Engineer: The target is a STAS/SEC14 domain-containing protein from Adhaeribacter, possibly just one domain of it.

Target sequence: MIHTSTTHLVFEDEILQIEVNTSLSFLKLTWRQQPTSEHYRRGYRQAILLAIDHKIRHWITDSRLLSYLHMADQHWMYAKMRPLLKGGKLRKMAIVMQPETLMMTDRNPITENPTAENYNPASPLKKLFSLEFFLDLDSAQSWVLE

Starting minibinder: SDEDEEDDDDIFIAIIAHALLMFVPKPTKEDLKIAKEYLKKLIKIYKKTKDKELKKYIKKLIKLAKKKIKILEKAQ

Predicted complex (target, then binder):
């Protein structure tokens, strides 16, 4: 039996790209431009279905081209993600963001000190899954695959 | 059960940090409603949380939620 380590493009349009590597239980969702609310929800619904189907454990969302999100859209996305997080296989989710986005939304973000103050000791988050923010894709990929 | 509710609270805490950080350029009434619901739930979880470090983290999220609500109200 030969295992492939190749990441496969499973969906792409001008708004988003979804890639899967089943050998690594890995999914990457890339926003290629700022989506409308409808495109955001459609994109996450599709990625969630793929994550269930491929038993994804490691997830990256590349949000570097997103400059904003409505609270309602993020709330909707979290509601759809809950089955993956409670009863599914998902263990690590990385969100890649631009530094400018972090500076615009919060002068002192939760991740402003990723080694000390965004530490979540014995957090129940580590029982189910971990979610972390990154400023570059390589750091996010290294972390989710550890 | 208590374990199921605790898991739901943990998922909520993990995920809404992103929502509290992101910019909302033209907020709707629904955005404001959700921010207020998040604050209410964070306070509820804060009161029942015993772990000191988690409690400190939740207090930080409460500050962010209050700041977000102020911003959203001014933009209405």
């Amino acid at each position: 039996m030969i295992h492939t380590s190749t990441t496969h493009l499973v969906f792409e349009d001008e708004i988003l790209q979804i890639e899967v590597n089943t050998s690594l239980s890995f999914l990457k969702l890339t926003w290629r431009q700022q989506p409308t609310s409808e495109h955001y929800r459609r994109g996450y619904r599709q990625a969630i279905l793929l994550a269930i189907d491929h038993k994804i454990r490691h997830w990256i969302t590349d949000s570097r081209l997103l400059s904003y999100l409505h609270m309602a859209d993020q709330h909707w996305m979290y509601a759809k993600m809950r089955p993956l997080l409670k009863g599914g296989k998902l263990r690590k989710m990385a969100i890649v963001m631009q530094p400018e986005t972090l500076m615009m939304t919060d002068r002192n973000p939760i991740t402003e000190n990723p080694t000390a103050e965004n530490y979540n000791p014995a957090s129940p988050l580590k029982k189910l899954f971990s979610l972390e923010f990154f400023l570059d894709l390589d750091s996010a990929q290294s972390w989710v695959l550890e | 059960s208590d374990e199921d509710e605790e898991d739901d609270d943990d998922i909520f805490i993990a995920i809404i940090a992103h929502a509290l950080l992101m910019f909302v350029p033209k907020p709707t009434k629904e955005d404001l409603k959700i921010a207020k619901e998040y604050l209410k739930k964070l306070i509820k979880i804060y009161k029942k949380t015993k772990d000191k470090e988690l409690k400190k983290y939740i207090k930080k999220l409460i500050k962010l939620a209050k700041k977000k609500i102020k911003i959203l109200e001014k933009a209405q």

Analyst: All structures and binding effects here are computed predictions, untested by experiment.

Engineer: The binder's A19 rests against target M71 and Q74, its L21 contacts T105, P109 and F133, and its K67 grazes D106. Good or bad for binding: A19→K, L21→A and K67→Y?

Analyst: Very bad by prediction, with no reliable bound structure. Shortening leucine may sacrifice nonpolar contact, but the three edits can't be separated. The starting design remains the reference.

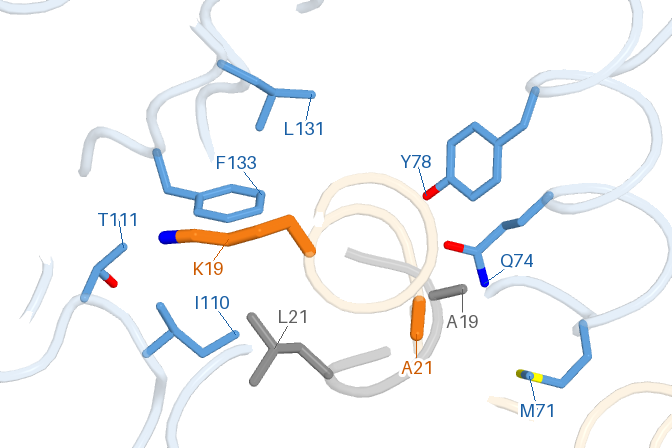
A19→K and L21→A overlaid on the earlier pose near target M71, Q74 and F133, with old side chains gray, new ones orange and target residues blue. These views use one predicted model apiece and draw its polar contacts as dashes; a bond that most other predictions lack is treated as absent in the text.

Engineer: Binder I15 lies against target Y78, and I34 against M71, A72 and H75. Will I15→E with I34→E let the binder engage more strongly?

Analyst: No, far less strongly in the prediction, and no convincing complex forms. Burying charges where isoleucines sat probably costs too much lost hydration.

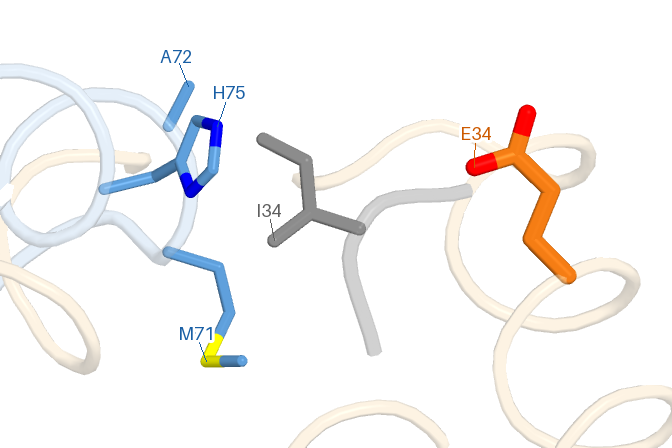
I34→E overlaid on the earlier pose beside target M71, A72 and H75.

Engineer: Binder A17 just reaches target F133, while H18 touches I95, M97 and F133. Following A17→K and H18→V, how does binding compare?

Analyst: It is predicted to be better, making this the reference. K17 lies against target F133 and forms a salt bridge with E132, while V18 touches I95, L131 and F133. Binder K68 also gains contact with target M71. Lysine's hydrocarbon stem and charged tip seem suited to an aromatic beside an acid, and valine to the nonpolar strands, though either edit could be responsible.

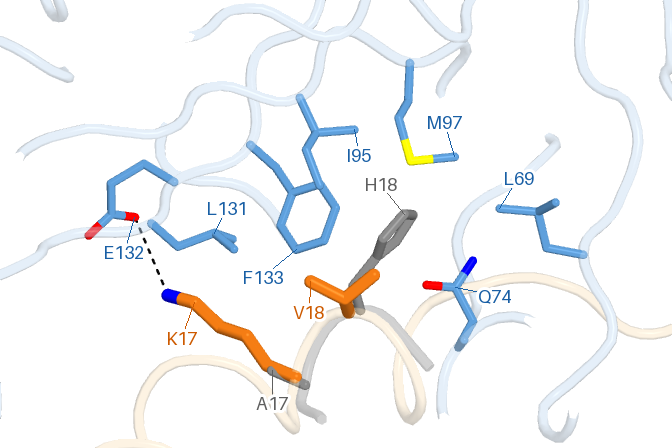
H18→V and A17→K near target I95, L131, E132 and F133.

Engineer: Binder L21 now touches target F133 and shares a backbone hydrogen bond with M103. Binder M22 nestles against L69, M97 and T101. What's the outcome of L21→Y and M22→P?

Analyst: A large predicted reduction, with no dependable placement. Proline removes a long side chain and restricts the backbone, while tyrosine may crowd its neighbors.

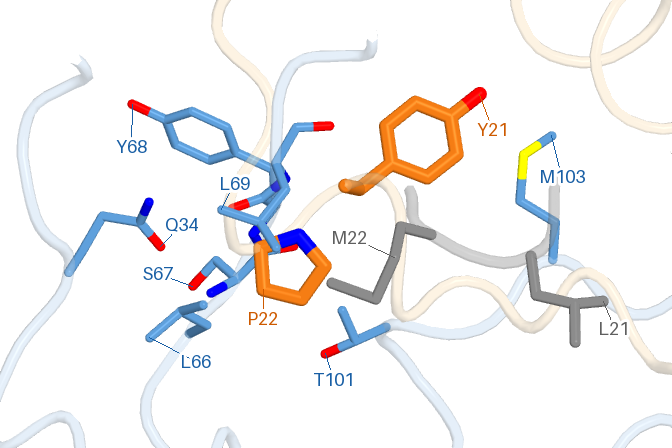
L21→Y and M22→P overlaid on the earlier pose near target L69, T101 and M103.

Engineer: Besides M22, the binder has P25 against target Y68, and D31 hydrogen-bonding to H70 and the backbone of M71 and A72. Good or bad: M22→I, P25→I and D31→Q?

Analyst: Very bad, the prediction says, and the binding mode becomes uncertain. Branching at 22, a looser loop at 25 or the lost carboxylate at 31 could each contribute.

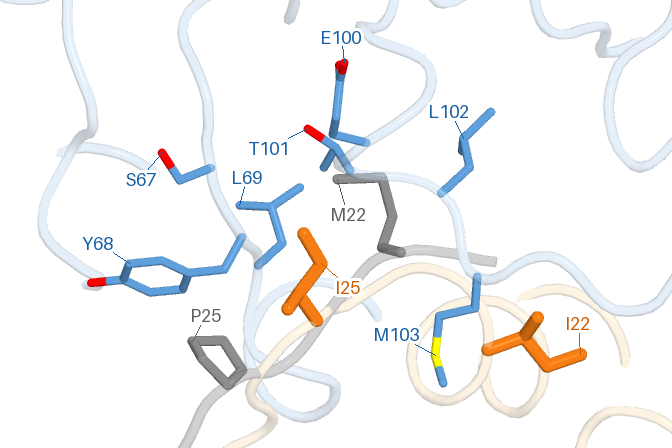
M22→I and P25→I overlaid on the earlier pose near target Y68, L69 and T101.

Engineer: Binder A19 skims target M71 and Q74, V24 touches H70, and Y57 rests on P121. Will A19→Y, V24→L and Y57→R strengthen engagement?

Analyst: No, expect much weaker engagement, without a credible complex. Aromatic rings pack well on proline, so losing Y57 may matter, as may the added bulk at 19 and 24.

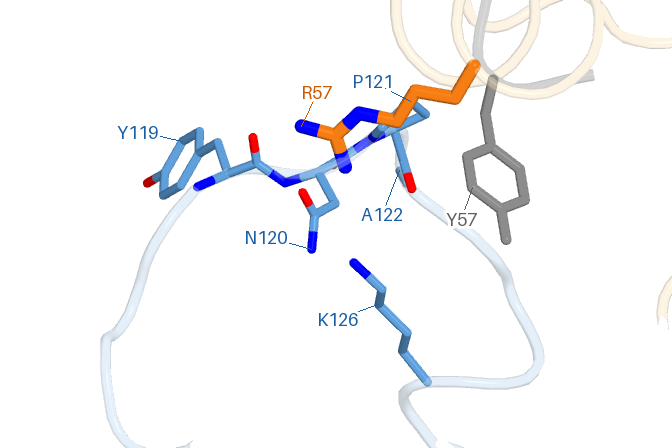
Y57→R overlaid on the earlier pose near target N120, P121 and A122.

Engineer: Binder D8 forms salt bridges with target R82 and K86, I11 touches Y78, L85 and K86, and A35 touches M71. Following D8→W, I11→Y and A35→W, how does it compare?

Analyst: It is predicted to bind far worse, in a shifted position. W8 meets target R82 and K86 without the salt bridges, Y11 touches Y78, L85 and F129, and W35 meets M71. The binder loses F23's backbone hydrogen bond to target L69, plus V24's contact and D31's hydrogen bond with H70. The large rings plausibly pry it from that loop.

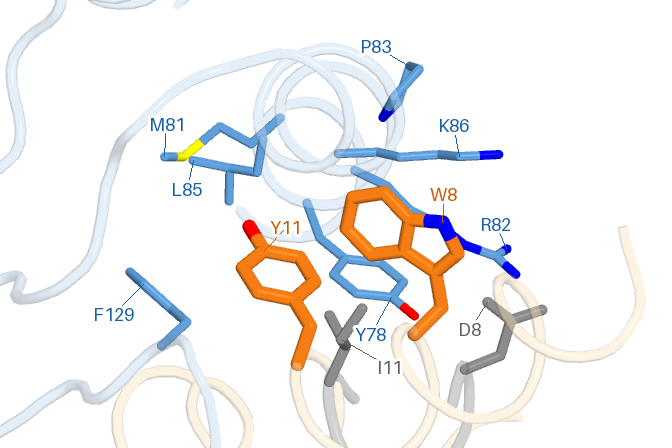
I11→Y and D8→W near target Y78, R82, L85 and K86.

Engineer: Binder A14 sits against target F129, K56 has no lasting contact, and K67 brushes M104 and T105. What's the outcome of A14→G, K56→E and K67→Y?

Analyst: A large predicted reduction, leaving no trustworthy pose. Glycine removes the methyl facing target F129 and tends to destabilize helices, which is one possible cause.

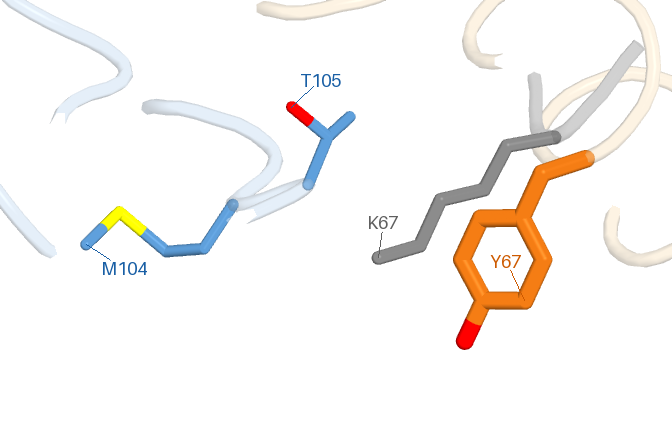
K67→Y overlaid on the earlier pose beside target M104 and T105.

Engineer: Good or bad: K67→Y alone, at that same light contact?

Analyst: Neither, by prediction, so the reference keeps lysine. Y67 settles against target M104 without evident benefit. This points to A14→G, K56→E or a combined effect in the previous variant.

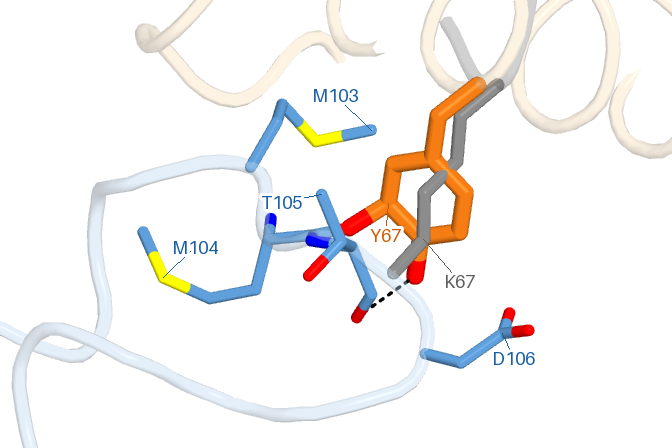
K67→Y near target M103, M104, T105 and D106.

Engineer: Will A14→G with Y57→R, at the contacts with target F129 and P121, strengthen engagement?

Analyst: No, modeled engagement is much weaker, and no clear pose emerges. Each edit has now appeared in two such variants, suggesting that the original packing matters, but neither is isolated.

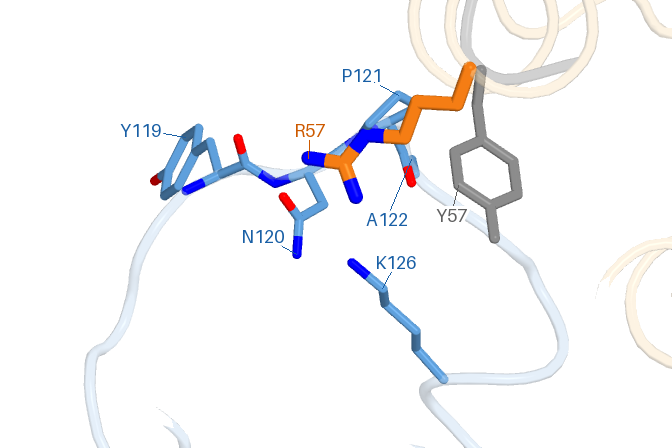
Y57→R overlaid on the earlier pose near target Y119, P121 and K126.

Engineer: Binder L20 grazes target M103, and K68 lies against M71 and M103. Following L20→M and K68→Q, how does it compare?

Analyst: Predicted binding is worse. M20 has no persistent contact, and Q68 touches target M71 and M104. Both positions lose M103, which may explain the decline.

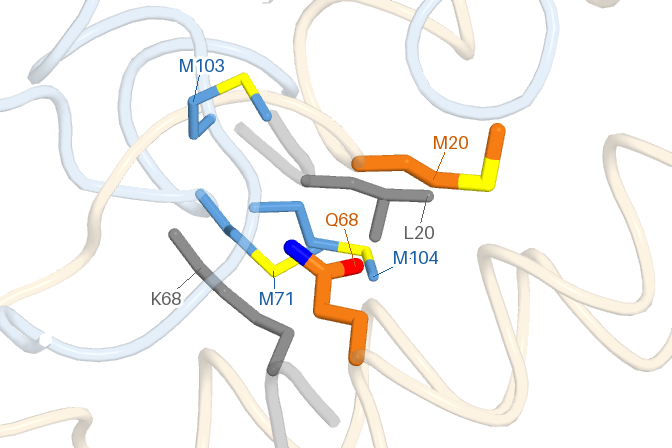
K68→Q and L20→M near target M71, M103 and M104.

Engineer: What's the outcome of K68→V alone, beside target M71 and M103?

Analyst: A large predicted reduction, with no reliable docking. Valine is short, branched and less comfortable in a helix. Lysine's reach toward the methionines probably matters, and perhaps its charge too.

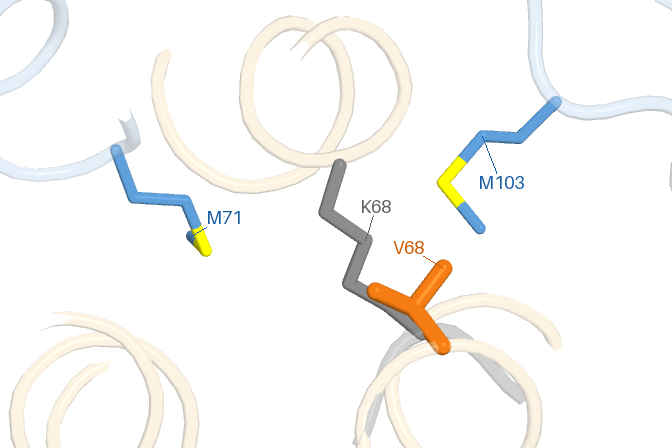
K68→V overlaid on the earlier pose beside target M71 and M103.

Engineer: Binder F12 touches target Y78, while L54 skims A122 and P124. Good or bad: F12→I and L54→K?

Analyst: Bad, as predicted binding goes. I12 loses steady contact, and K54 meets target L125. Binder V18 trades target I95 for Y78, M22 loses T101, F23 gains Y68, and Y57 gains L125. Removing the aromatic contact with Y78 may outweigh those gains, though lysine could also contribute.

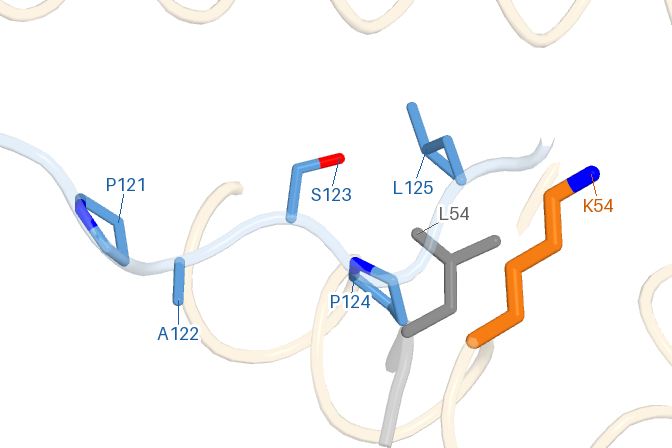
L54→K beside the target loop from P121 to L125.

Engineer: Will L54→Q alone, at that same loop, strengthen engagement?

Analyst: Yes, it is expected to engage more strongly and becomes the reference. Q54 only brushes target L125, and binder V18 loses I95, so the contacts don't explain the gain. A neutral polar residue may simply suit this edge of the interface.

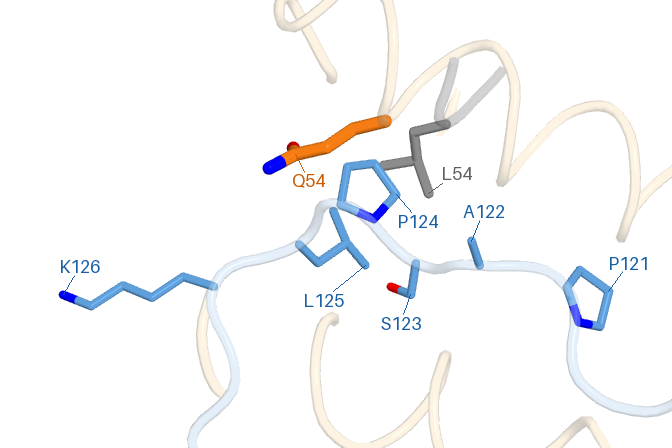
L54→Q near target A122, P124 and L125.

Engineer: Binder D7 and K60 lack steady contacts. F23 touches target M104 and shares a backbone hydrogen bond with L69. Following D7→E, F23→L and K60→V, how does it compare?

Analyst: It is predicted to bind better, so all three edits join the reference. E7 reaches target K86 and hydrogen-bonds to G87's backbone. L23 keeps the earlier contacts and adds Y68, while V60 meets I110 and P121. Glutamate's extra reach and valine's nonpolar surface plausibly put two idle positions to work, but individual credit is unknown.

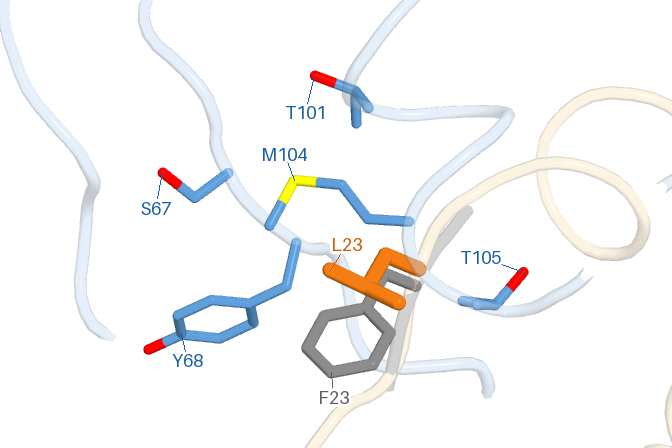
F23→L near target Y68, T101 and M104.

Engineer: Binder A19 touches target Q74 and hydrogen-bonds to it through its own backbone. P27 grazes target H70, and L72 grazes M71. What's the outcome of A19→W, P27→Q and L72→Y?

Analyst: A predicted reduction. W19 keeps the hydrogen bond and meets target M71, Q27 hydrogen-bonds to the backbone of L69 and M71, and Y72 makes no stable contact. However, the binder loses L23's backbone bond to target L69, V24's contact with H70 and K68's with M71. The new interactions apparently don't compensate.

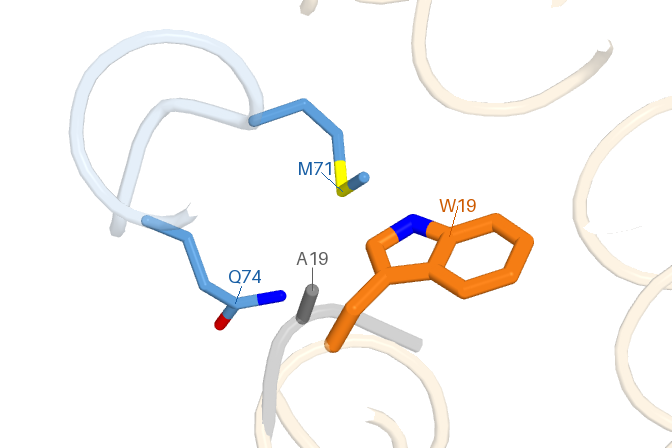
A19→W beside target M71 and Q74.

Engineer: Binder I11 lies against target Y78, L85 and K86. Good or bad: I11→V?

Analyst: Bad in the prediction. V11 keeps target Y78 and L85 but loses K86. Binder E7 loses K86 and G87, and A35 loses M71, although A19 gains it. Isoleucine's extra carbon seems to help seat this end of the helix.

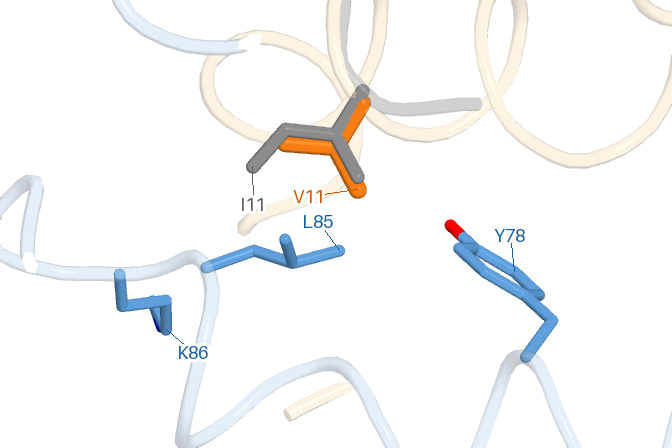
I11→V near target Y78, L85 and K86.

Engineer: Binder P25 still rests on target Y68, and D31 hydrogen-bonds to H70 and the backbone of M71 and A72. Will P25→Q and D31→S strengthen engagement?

Analyst: No, predicted engagement is far weaker, with no convincing complex. Serine probably can't reproduce aspartate's hydrogen bonds, and glutamine lacks proline's rigidity.

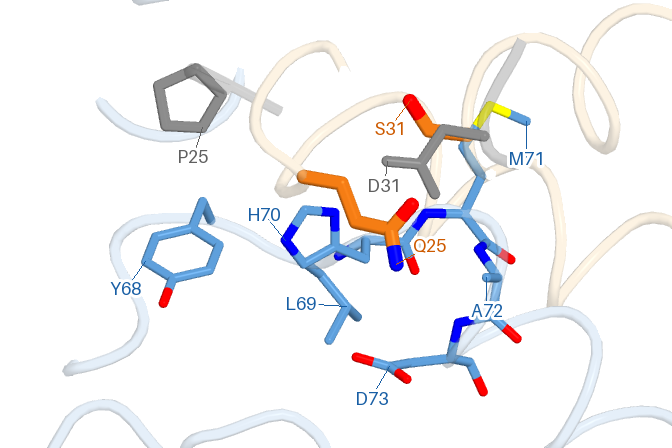
D31→S and P25→Q overlaid on the earlier pose near target Y68, H70, M71 and A72.

Engineer: Binder D4 grazes target K86, E53 touches P124, and D31 holds those same hydrogen bonds. Following D4→R, D31→E and E53→R, how does it compare?

Analyst: It is predicted to bind far worse, with no dependable pose. Glutamate keeps the charge at 31 but may overshoot its partners. The arginines could also hurt, since R4 would put a positive charge near target K86.

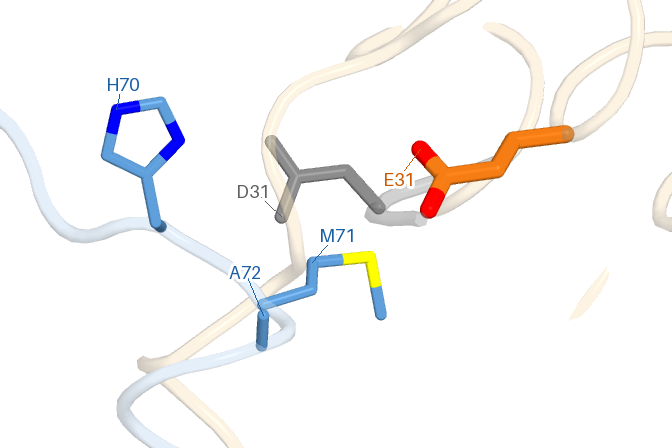
D31→E overlaid on the earlier pose beside target H70, M71 and A72.

Engineer: Which design comes out best overall?

Analyst: The one carrying D7→E, A17→K, H18→V, F23→L, L54→Q and K60→V. It is predicted to bind far better than the start, with a confidently modeled interface.

Its sequence: SDEDEEEDDDIFIAIIKVALLMLVPKPTKEDLKIAKEYLKKLIKIYKKTKDKEQKKYIKVLIKLAKKKIKILEKAQ

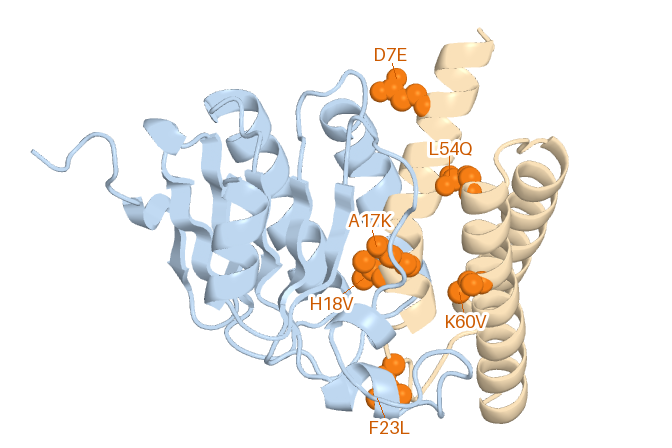
The whole final complex, with the target pale blue, the binder pale orange and side chains that differ from the start as orange spheres.

Engineer: What does this target want from a binder?

Analyst: Along the first helix, the predictions favor acids at 7 and 8 facing target K86 and R82, and lysine at 17 pairing with E132. Nonpolar I11, A14, I15, V18 and L21 cover the surface around target Y78, L85, F129 and F133.

In the middle, they favor a close fit to the target's Y68 to H75 stretch. Binder M22, L23, V24 and P25 supply packing and a backbone hydrogen bond, aspartate at 31 supplies further hydrogen bonds, and I34 and Y38 cover target M71 and H75.

On the third helix, they favor aromatic Y57 and nonpolar V60 near target P121, neutral polar Q54 beside L125, and long K68 reaching M71.

They disfavor shortening I11 or K68, each tested alone. From combined edits, and so less certainly, they also argue against charges at 15 and 34, glycine at 14, arginine at 57, replacing D31, and bulky additions that disturb the binder's hold on target L69 and H70.